# Mutating a nanobody against an Arthrobacter DUF1918 protein

The surface this nanobody comes to cover is a patch of beta strands, with a neighbouring bit of helix and a loop, on a DUF1918 domain-containing protein from Arthrobacter.

Target sequence: MSRSPSHYRVRVRNLNDLRRGDQVEAMIRSVVHHRGKVLDLAPGLGAVWIRTDAGRRALIHTDEYRLWQVLPAEAG

Starting nanobody: QVQLQESGGGLVQPGGSLRLSCSASGSSISNYNMGWYRQALGKQRELVANILRSGKAGYIDSVKGRFTISRDNAKNMVYLQMNSLKPEDTAVYFCNAQGPGYDSSPDFGEYWGQGTQVTVSS

Here is the predicted structure of the unmutated complex.
């Protein structure tokens, strides 16, 4: 029971697949540096604006971070 | 922690040039991603250009080829060279610094200057 994940991550390979409100995590070497919801996209810059869980705005660049979308696990 | 002061704005004719400067104090900008935003009257603030701590620069499409962002970490300065200015570039320009590290780091944050007015008028 405690081993069943409630969420899983999917690598974001195309920023245009994201939508406002999507839950994302920005990582360096498997360490989450930023976690939050998509506010807006800057695809020409390879970046996305997020509202972090701490309530801050951050412009997340895919040149610096691997970006993952966090999705709910499928209900059994 | 980081205080930002913009300068270099002014009135210029279409086709003219301006160089904006952003002076940082309180902390070194060497580990900060730096950027320029602008806000035209009645519009939301928009990103114009950014330069990563690695030195890699990026631009919105409407300014590519006309604007150049650069940084001088030794002088704690960021610059925006604006060439071939157009009336649609008229706005208050803001310098921005996004802090290093993790979201929970005490050094993480977003910092803004007070803005400098650029007016491109025929």
């Amino acid at each position: 029971m405690s081993r069943s994940p409630s969420h899983y991550r999917v690598r974001v390979r195309n920023l245009n697949d994201l939508r406002r409100g999507d839950q994302v995590e920005a990582m360096i070497r498997s360490v989450v540096h930023h976690r939050g919801k998509v506010l807006d996209l800057a695809p020409g810059l390879g970046a996305v604006w997020i509202r972090t869980d701490a309530g801050r705005r951050a412009l997340i660049h895919t040149d610096e971070y691997r970006l993952w979308q966090v999705l709910p696990a499928e209900a059994g | 922690q980081v205080q930002l002061q913009e300068s270099g704005g002014g009135l210029v004719q279409p086709g003219g040039s301006l160089r904006l400067s952003c002076s940082a104090s309180g902390s070194s900008i060497s580990n900060y991603n730096m950027g320029w935003y602008r806000q035209a009257l009645g519009k939301q603030r928009e990103l114009v250009a950014n330069i990563l701590r690695s030195g890699k620069a990026g631009y919105i499409d409407s300014v590519k080829g006309r604007f150049t962002i650069s940084r001088d970490n030794a002088k704690n300065m960021v610059y925006l060279q604006m060439n071939s200015l157009k009336p649609e570039d008229t706005a208050v320009y803001f310098c921005n610094a996004q802090g290093p590290g993790y979201d929970s780091s005490p050094d993480f944050g977003e910092y803004w200057g007070q803005g400098t007015q650029v007016t491109v008028s025929s």

Every structure and outcome here is computed, not measured. Numbering runs sequentially along each chain, not by an antibody scheme. Mutations are always in the nanobody, and each candidate is compared with the parent, the best design so far.

## Candidate 1

Problem: The starting design has no reliable pose, so its contacts are unknown. What happens on changing asparagine 50 to aspartate and leucine 52 to phenylalanine in CDR2?

Solution: The candidate ranks worse, and the parent stays. The pose remains uncertain, so neither the added charge nor the ring can be singled out.

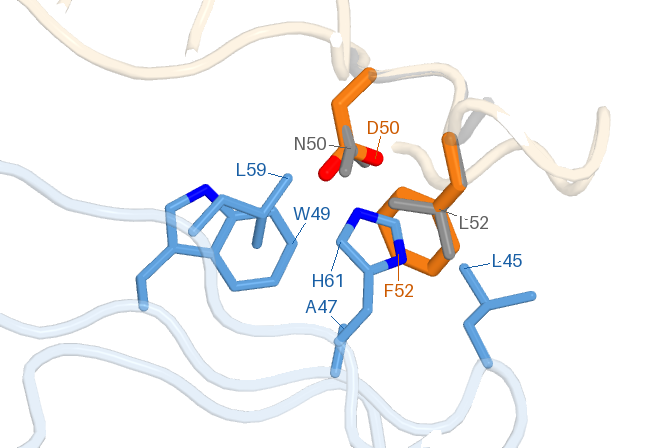
Asparagine 50 to aspartate and leucine 52 to phenylalanine near target Trp49, Leu59 and His61, with the parent overlaid on the new pose (old side chains gray, new orange, target residues blue). Throughout, dashed lines are the polar contacts of just the one model drawn; the description keeps to bonds found in a majority of the models.

## Candidate 2

Problem: CDR3's Phe108 also has no known partners. How does phenylalanine 108 to leucine fare?

Solution: It scores below the parent. Neither has a dependable pose to explain why.

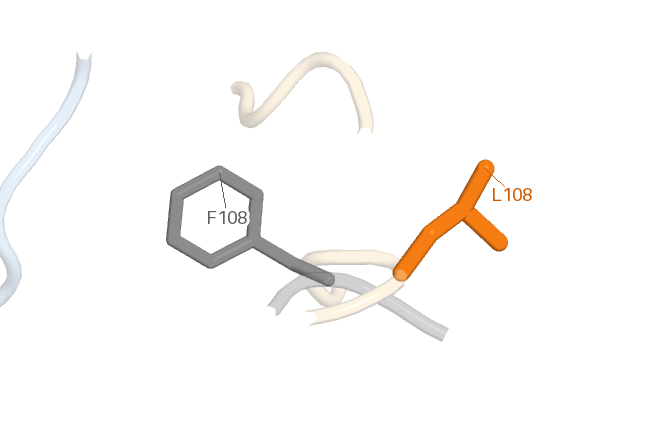
Phenylalanine 108 to leucine, with the parent overlaid on the new pose and no target residue near enough to draw.

## Candidate 3

Problem: What does tyrosine 102 to alanine do, at another CDR3 position without established contacts?

Solution: The predicted effect is positive, and this becomes the parent. A credible pose emerges, with Ala102 against target His33. Removing the bulky ring may let the loop approach that strand.

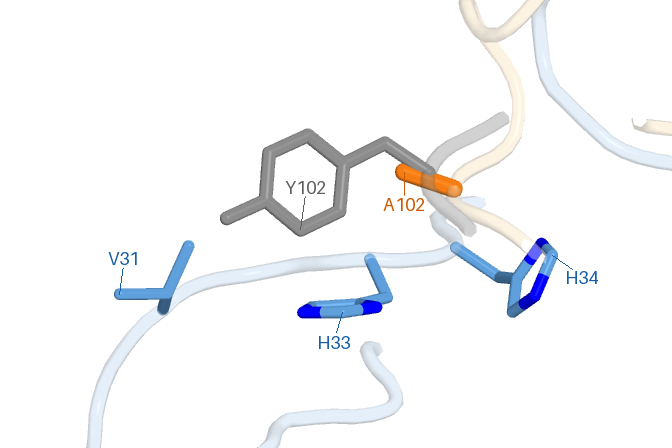
Tyrosine 102 to alanine near target Val31, His33 and His34.

## Candidate 4

Problem: CDR2's Lys56 rests against target Asp63, forming a salt bridge. What follows from lysine 56 to arginine?

Solution: The candidate ranks far worse, and the pose becomes unreliable. The charge is unchanged, so arginine's broader tip may be a poor fit.

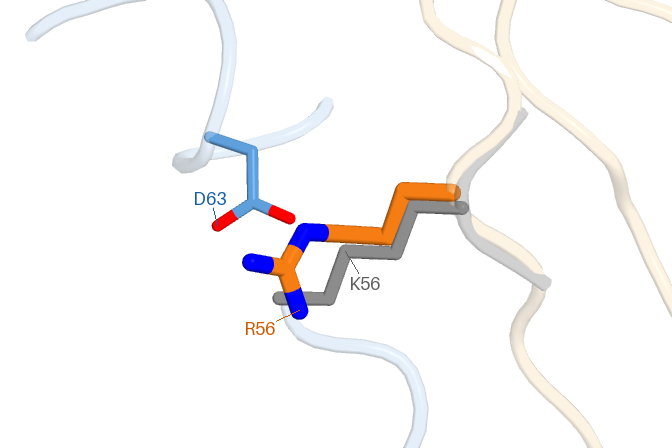
Lysine 56 to arginine beside target Asp63.

## Candidate 5

Problem: In CDR3, Asp103 pairs backbones with target His33, touches His34 and Thr52, and hydrogen-bonds to that threonine. How does aspartate 103 to proline compare?

Solution: It is far less likely to bind, by the model, and lacks a settled pose. Proline has no backbone NH and restricts the chain, which could disrupt the pairing.

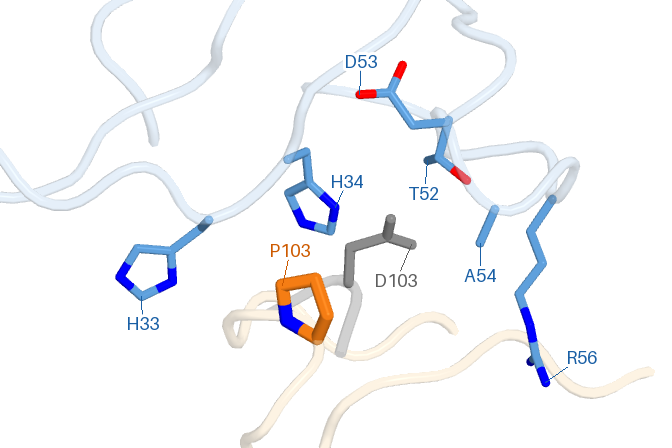
Aspartate 103 to proline near target His33, His34 and Thr52.

## Candidate 6

Problem: Phe108 now lies against target His34, Arg56 and Ala58, and its backbone hydrogen-bonds to Arg56. What about phenylalanine 108 to tyrosine?

Solution: The predicted effect is negative, with no trustworthy pose. The site may lack room or a partner for the hydroxyl.

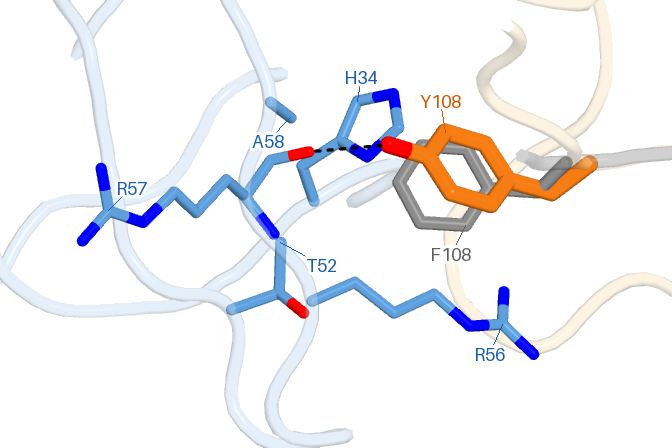
Phenylalanine 108 to tyrosine near target His34, Arg56 and Ala58.

## Candidate 7

Problem: CDR1's Asn33 hydrogen-bonds to target Glu64. CDR3's Gln98 touches target Ala58 and hydrogen-bonds to the Leu59 backbone. What comes of asparagine 33 to alanine with glutamine 98 to leucine?

Solution: The pair scores far below the parent and cannot be placed confidently. Neither new side chain can hydrogen-bond, but their effects cannot be separated.

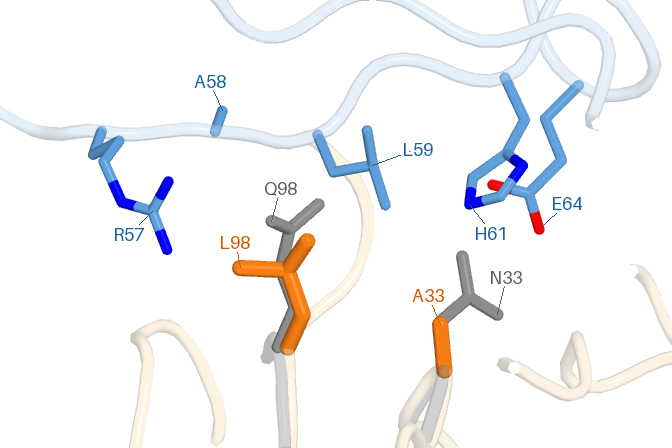
Asparagine 33 to alanine and glutamine 98 to leucine, overlaid on the parent's pose near target Ala58, Leu59 and Glu64.

## Candidate 8

Problem: CDR2's Gly58 just grazes Leu45 in the target's helix. How does glycine 58 to aspartate rank?

Solution: It ranks far worse, leaving the pose in doubt. A charged side chain beside a nonpolar leucine is one plausible cause.

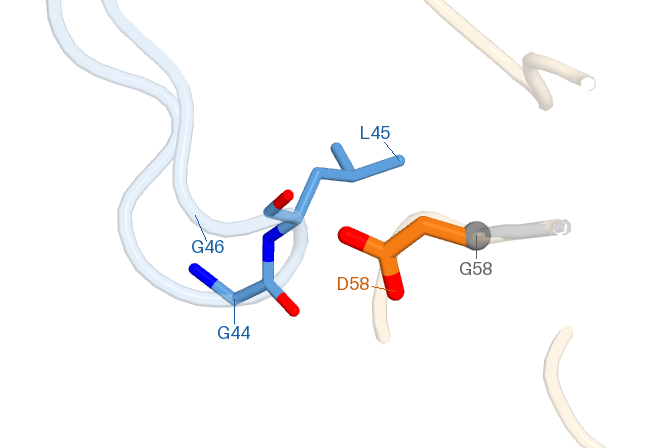
Glycine 58 to aspartate, overlaid on the parent's pose near target Gly44, Leu45 and Gly46.

## Candidate 9

Problem: Asp103 still contacts target His33, His34 and Thr52. What is the effect of aspartate 103 to serine?

Solution: The candidate scores far above the parent and replaces it. Ser103 gives up target Thr52 but keeps the backbone pairing and adds hydrogen bonds to His34 and the His33 backbone. Nanobody Ala102 now reaches target His34, and nanobody Ser104 pairs backbones with His33. A small, neutral hydroxyl seems to let the loop settle along the strand.

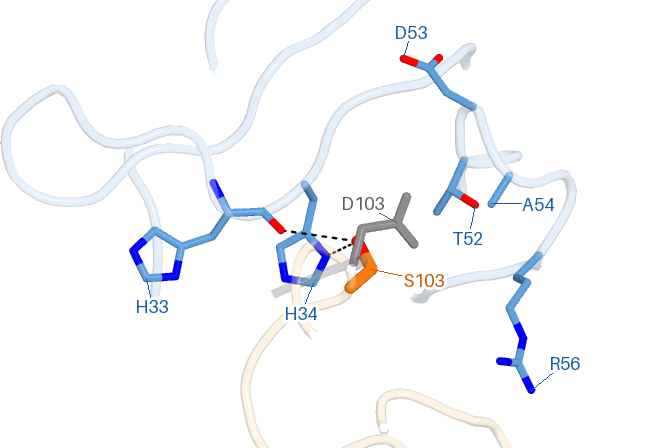
Aspartate 103 to serine near target His33, His34 and Thr52.

## Candidate 10

Problem: CDR2's Arg53 forms a salt bridge with target Glu64, and Ser103 bonds to both target histidines. What if arginine 53 to lysine accompanies serine 103 to aspartate?

Solution: This candidate is less likely to bind, by the model. Lys53 keeps the bridge, while Asp103 returns to target Thr52 and no longer hydrogen-bonds to His34. Nanobody Ser104 loses its backbone pairing, and framework Leu47 leaves target Trp49. Candidate 9 points toward the aspartate, though lysine may contribute.

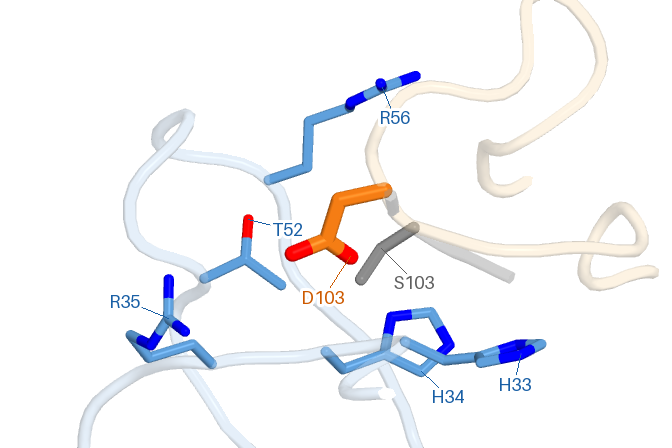
Serine 103 to aspartate near target His33, His34, Thr52 and Arg56.

## Candidate 11

Problem: Gln98 lies on target Ala58 and Leu59, hydrogen-bonding to the latter's backbone. How does glutamine 98 to phenylalanine fare?

Solution: The predicted effect is strongly negative, and no firm pose remains. The ring cannot make that hydrogen bond, which may matter in this parent.

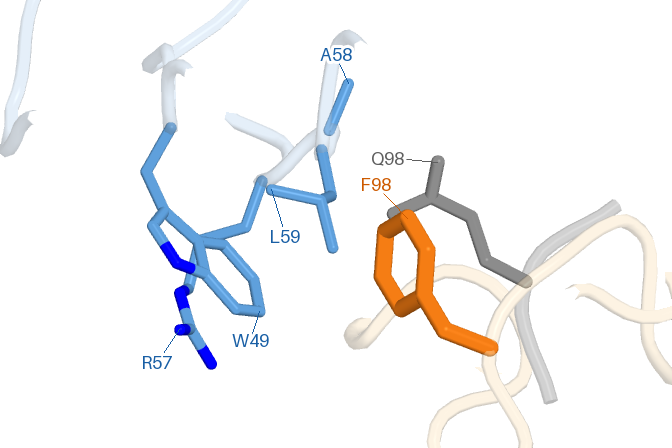
Glutamine 98 to phenylalanine near target Trp49, Ala58 and Leu59.

## Candidate 12

Problem: Phe108 touches target His34 and Ala58, with a backbone hydrogen bond to Arg56. What does phenylalanine 108 to methionine do?

Solution: It ranks far worse, with an uncertain pose. A flexible chain may be a poor substitute for a flat ring.

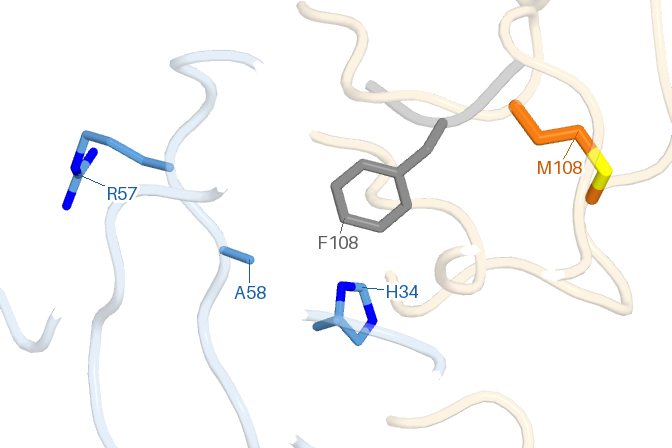
Phenylalanine 108 to methionine near target His34, Arg57 and Ala58.

## Candidate 13

Problem: With those same contacts in the parent, how does phenylalanine 108 to leucine compare?

Solution: It scores far below the parent and has no dependable pose. Alongside tyrosine and methionine, this suggests the site favors phenylalanine's particular shape over hydrophobicity alone.

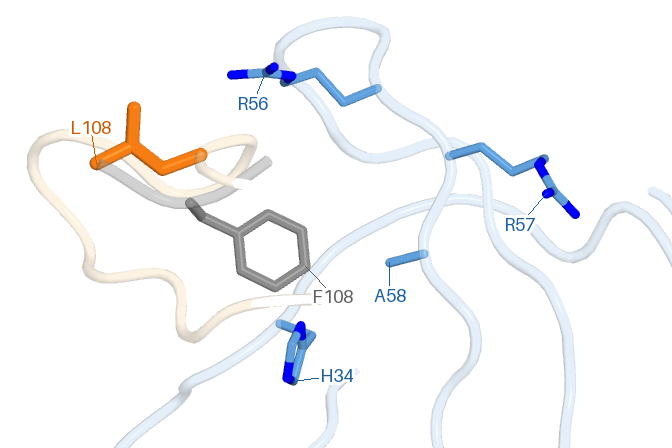
Phenylalanine 108 to leucine, overlaid on the parent's pose near target His34, Arg56 and Ala58.

## Candidate 14

Problem: Gln98 contacts target Ala58 and Leu59, while CDR3's Ser104 rests on target His33 and pairs with its backbone. What results from glutamine 98 to phenylalanine plus serine 104 to asparagine?

Solution: The combination ranks better and becomes the parent. Phe98 covers the same two residues without the hydrogen bond. Asn104 keeps the His33 contacts and adds a hydrogen bond to the target's Val32 backbone. Nanobody Tyr37, Ser105 and Glu110 gain contacts with target Trp49, Arg56 and Arg57, respectively.

Asn104 is the only difference from candidate 11, so it rescues Phe98, perhaps by anchoring the loop. Whether Phe98 itself helps is unknown, since Asn104 is never tried alone.

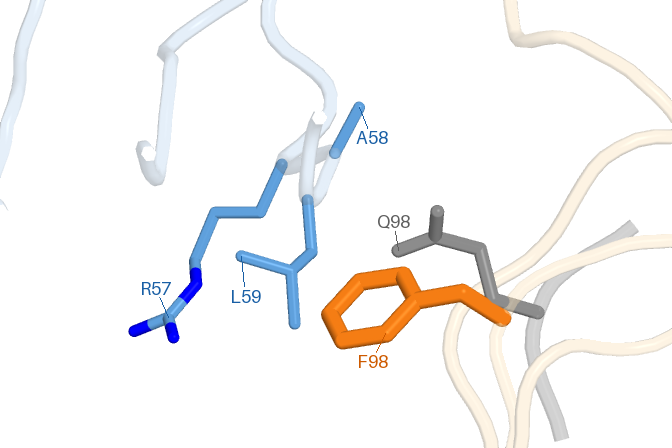
Glutamine 98 to phenylalanine near target Arg57, Ala58 and Leu59.

## Candidate 15

Problem: Arg53 has its salt bridge to target Glu64. What follows from arginine 53 to leucine?

Solution: The candidate is far less likely to bind, by the model. Leu53 only brushes the glutamate, and nanobody Asn104 loses target His33, although Phe98 gains target Arg57. The charge pair probably helps hold the whole nanobody in position.

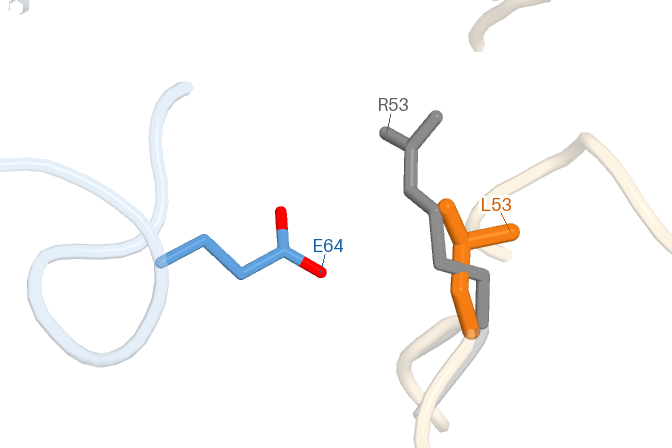
Arginine 53 to leucine beside target Glu64.

## Candidate 16

Problem: CDR2's Leu52 lies against target His61, and Ser103 hydrogen-bonds to target His33, His34 and Arg56. What about leucine 52 to valine with serine 103 to alanine?

Solution: The predicted effect is strongly negative, and the pose is unresolved. Valine's shorter reach, the missing hydroxyl or both could be responsible.

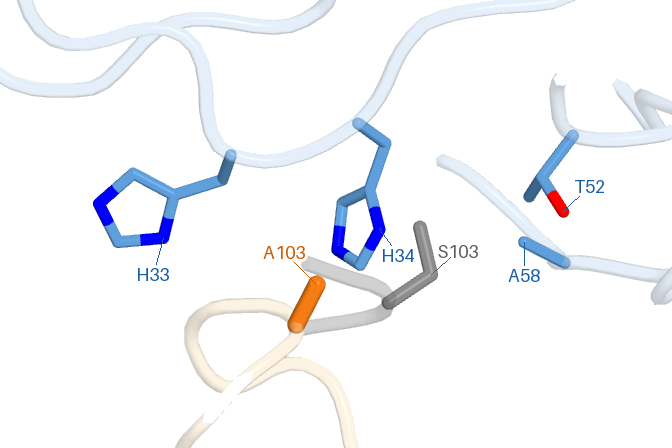
Serine 103 to alanine near target His33, His34, Thr52 and Ala58.

## Candidate 17

Problem: Lys56 rests on target Asp63, and Ser103 has the same partners. How does lysine 56 to arginine with serine 103 to glycine compare?

Solution: It ranks far worse, without a reliable pose. Arginine alone does similar harm in candidate 4, so glycine's share is unclear.

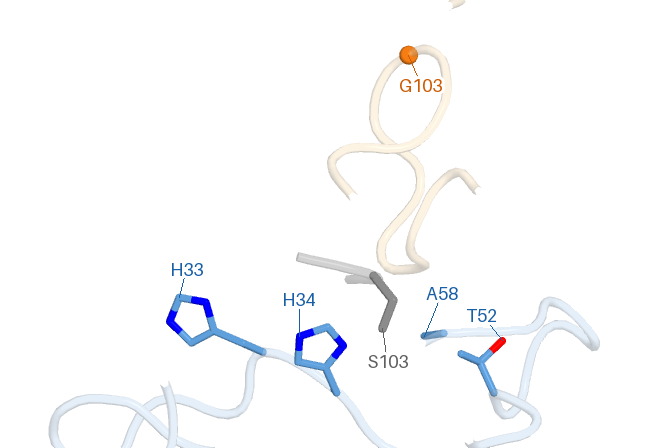
Serine 103 to glycine, overlaid on the parent's pose near target His33, His34 and Thr52.

## The best design

Candidate 14 is the overall best, ranking far better than the start with a confidently predicted interface. It carries four CDR3 mutations: glutamine 98 to phenylalanine, tyrosine 102 to alanine, aspartate 103 to serine and serine 104 to asparagine.

Final nanobody: QVQLQESGGGLVQPGGSLRLSCSASGSSISNYNMGWYRQALGKQRELVANILRSGKAGYIDSVKGRFTISRDNAKNMVYLQMNSLKPEDTAVYFCNAFGPGASNSPDFGEYWGQGTQVTVSS

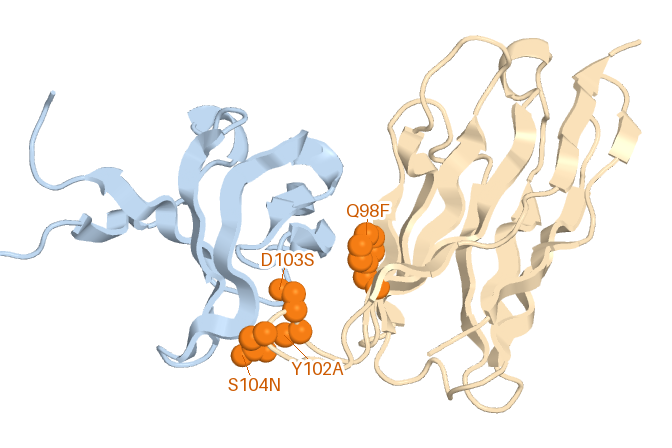
The final complex, with the target pale blue, the nanobody pale orange and side chains that differ from the start as orange spheres.

## What this target wants

The predictions favor a CDR3 that pairs backbones with the target's Val32–His34 strand, using a small alanine at 102, a serine hydroxyl at 103 and an asparagine amide at 104. Phe108 suits target Ala58. Position 98 takes glutamine, or phenylalanine when Asn104 is present.

Across the target's acidic loop, they favor nanobody Arg53 and Asn33 facing Glu64, and Lys56 beside Asp63. Nanobody Asn50 and Leu52 cover target His61, though they and Asn33 are only tested in paired mutations. Untested contacts complete the interface: framework Tyr37 and Leu47 on target Trp49, and a salt bridge from nanobody Glu110 to target Arg57.

In the nanobody, the predictions argue against tyrosine at 102, proline or aspartate at 103, leucine at 53, arginine at 56, aspartate at 58, and tyrosine, methionine or leucine at 108.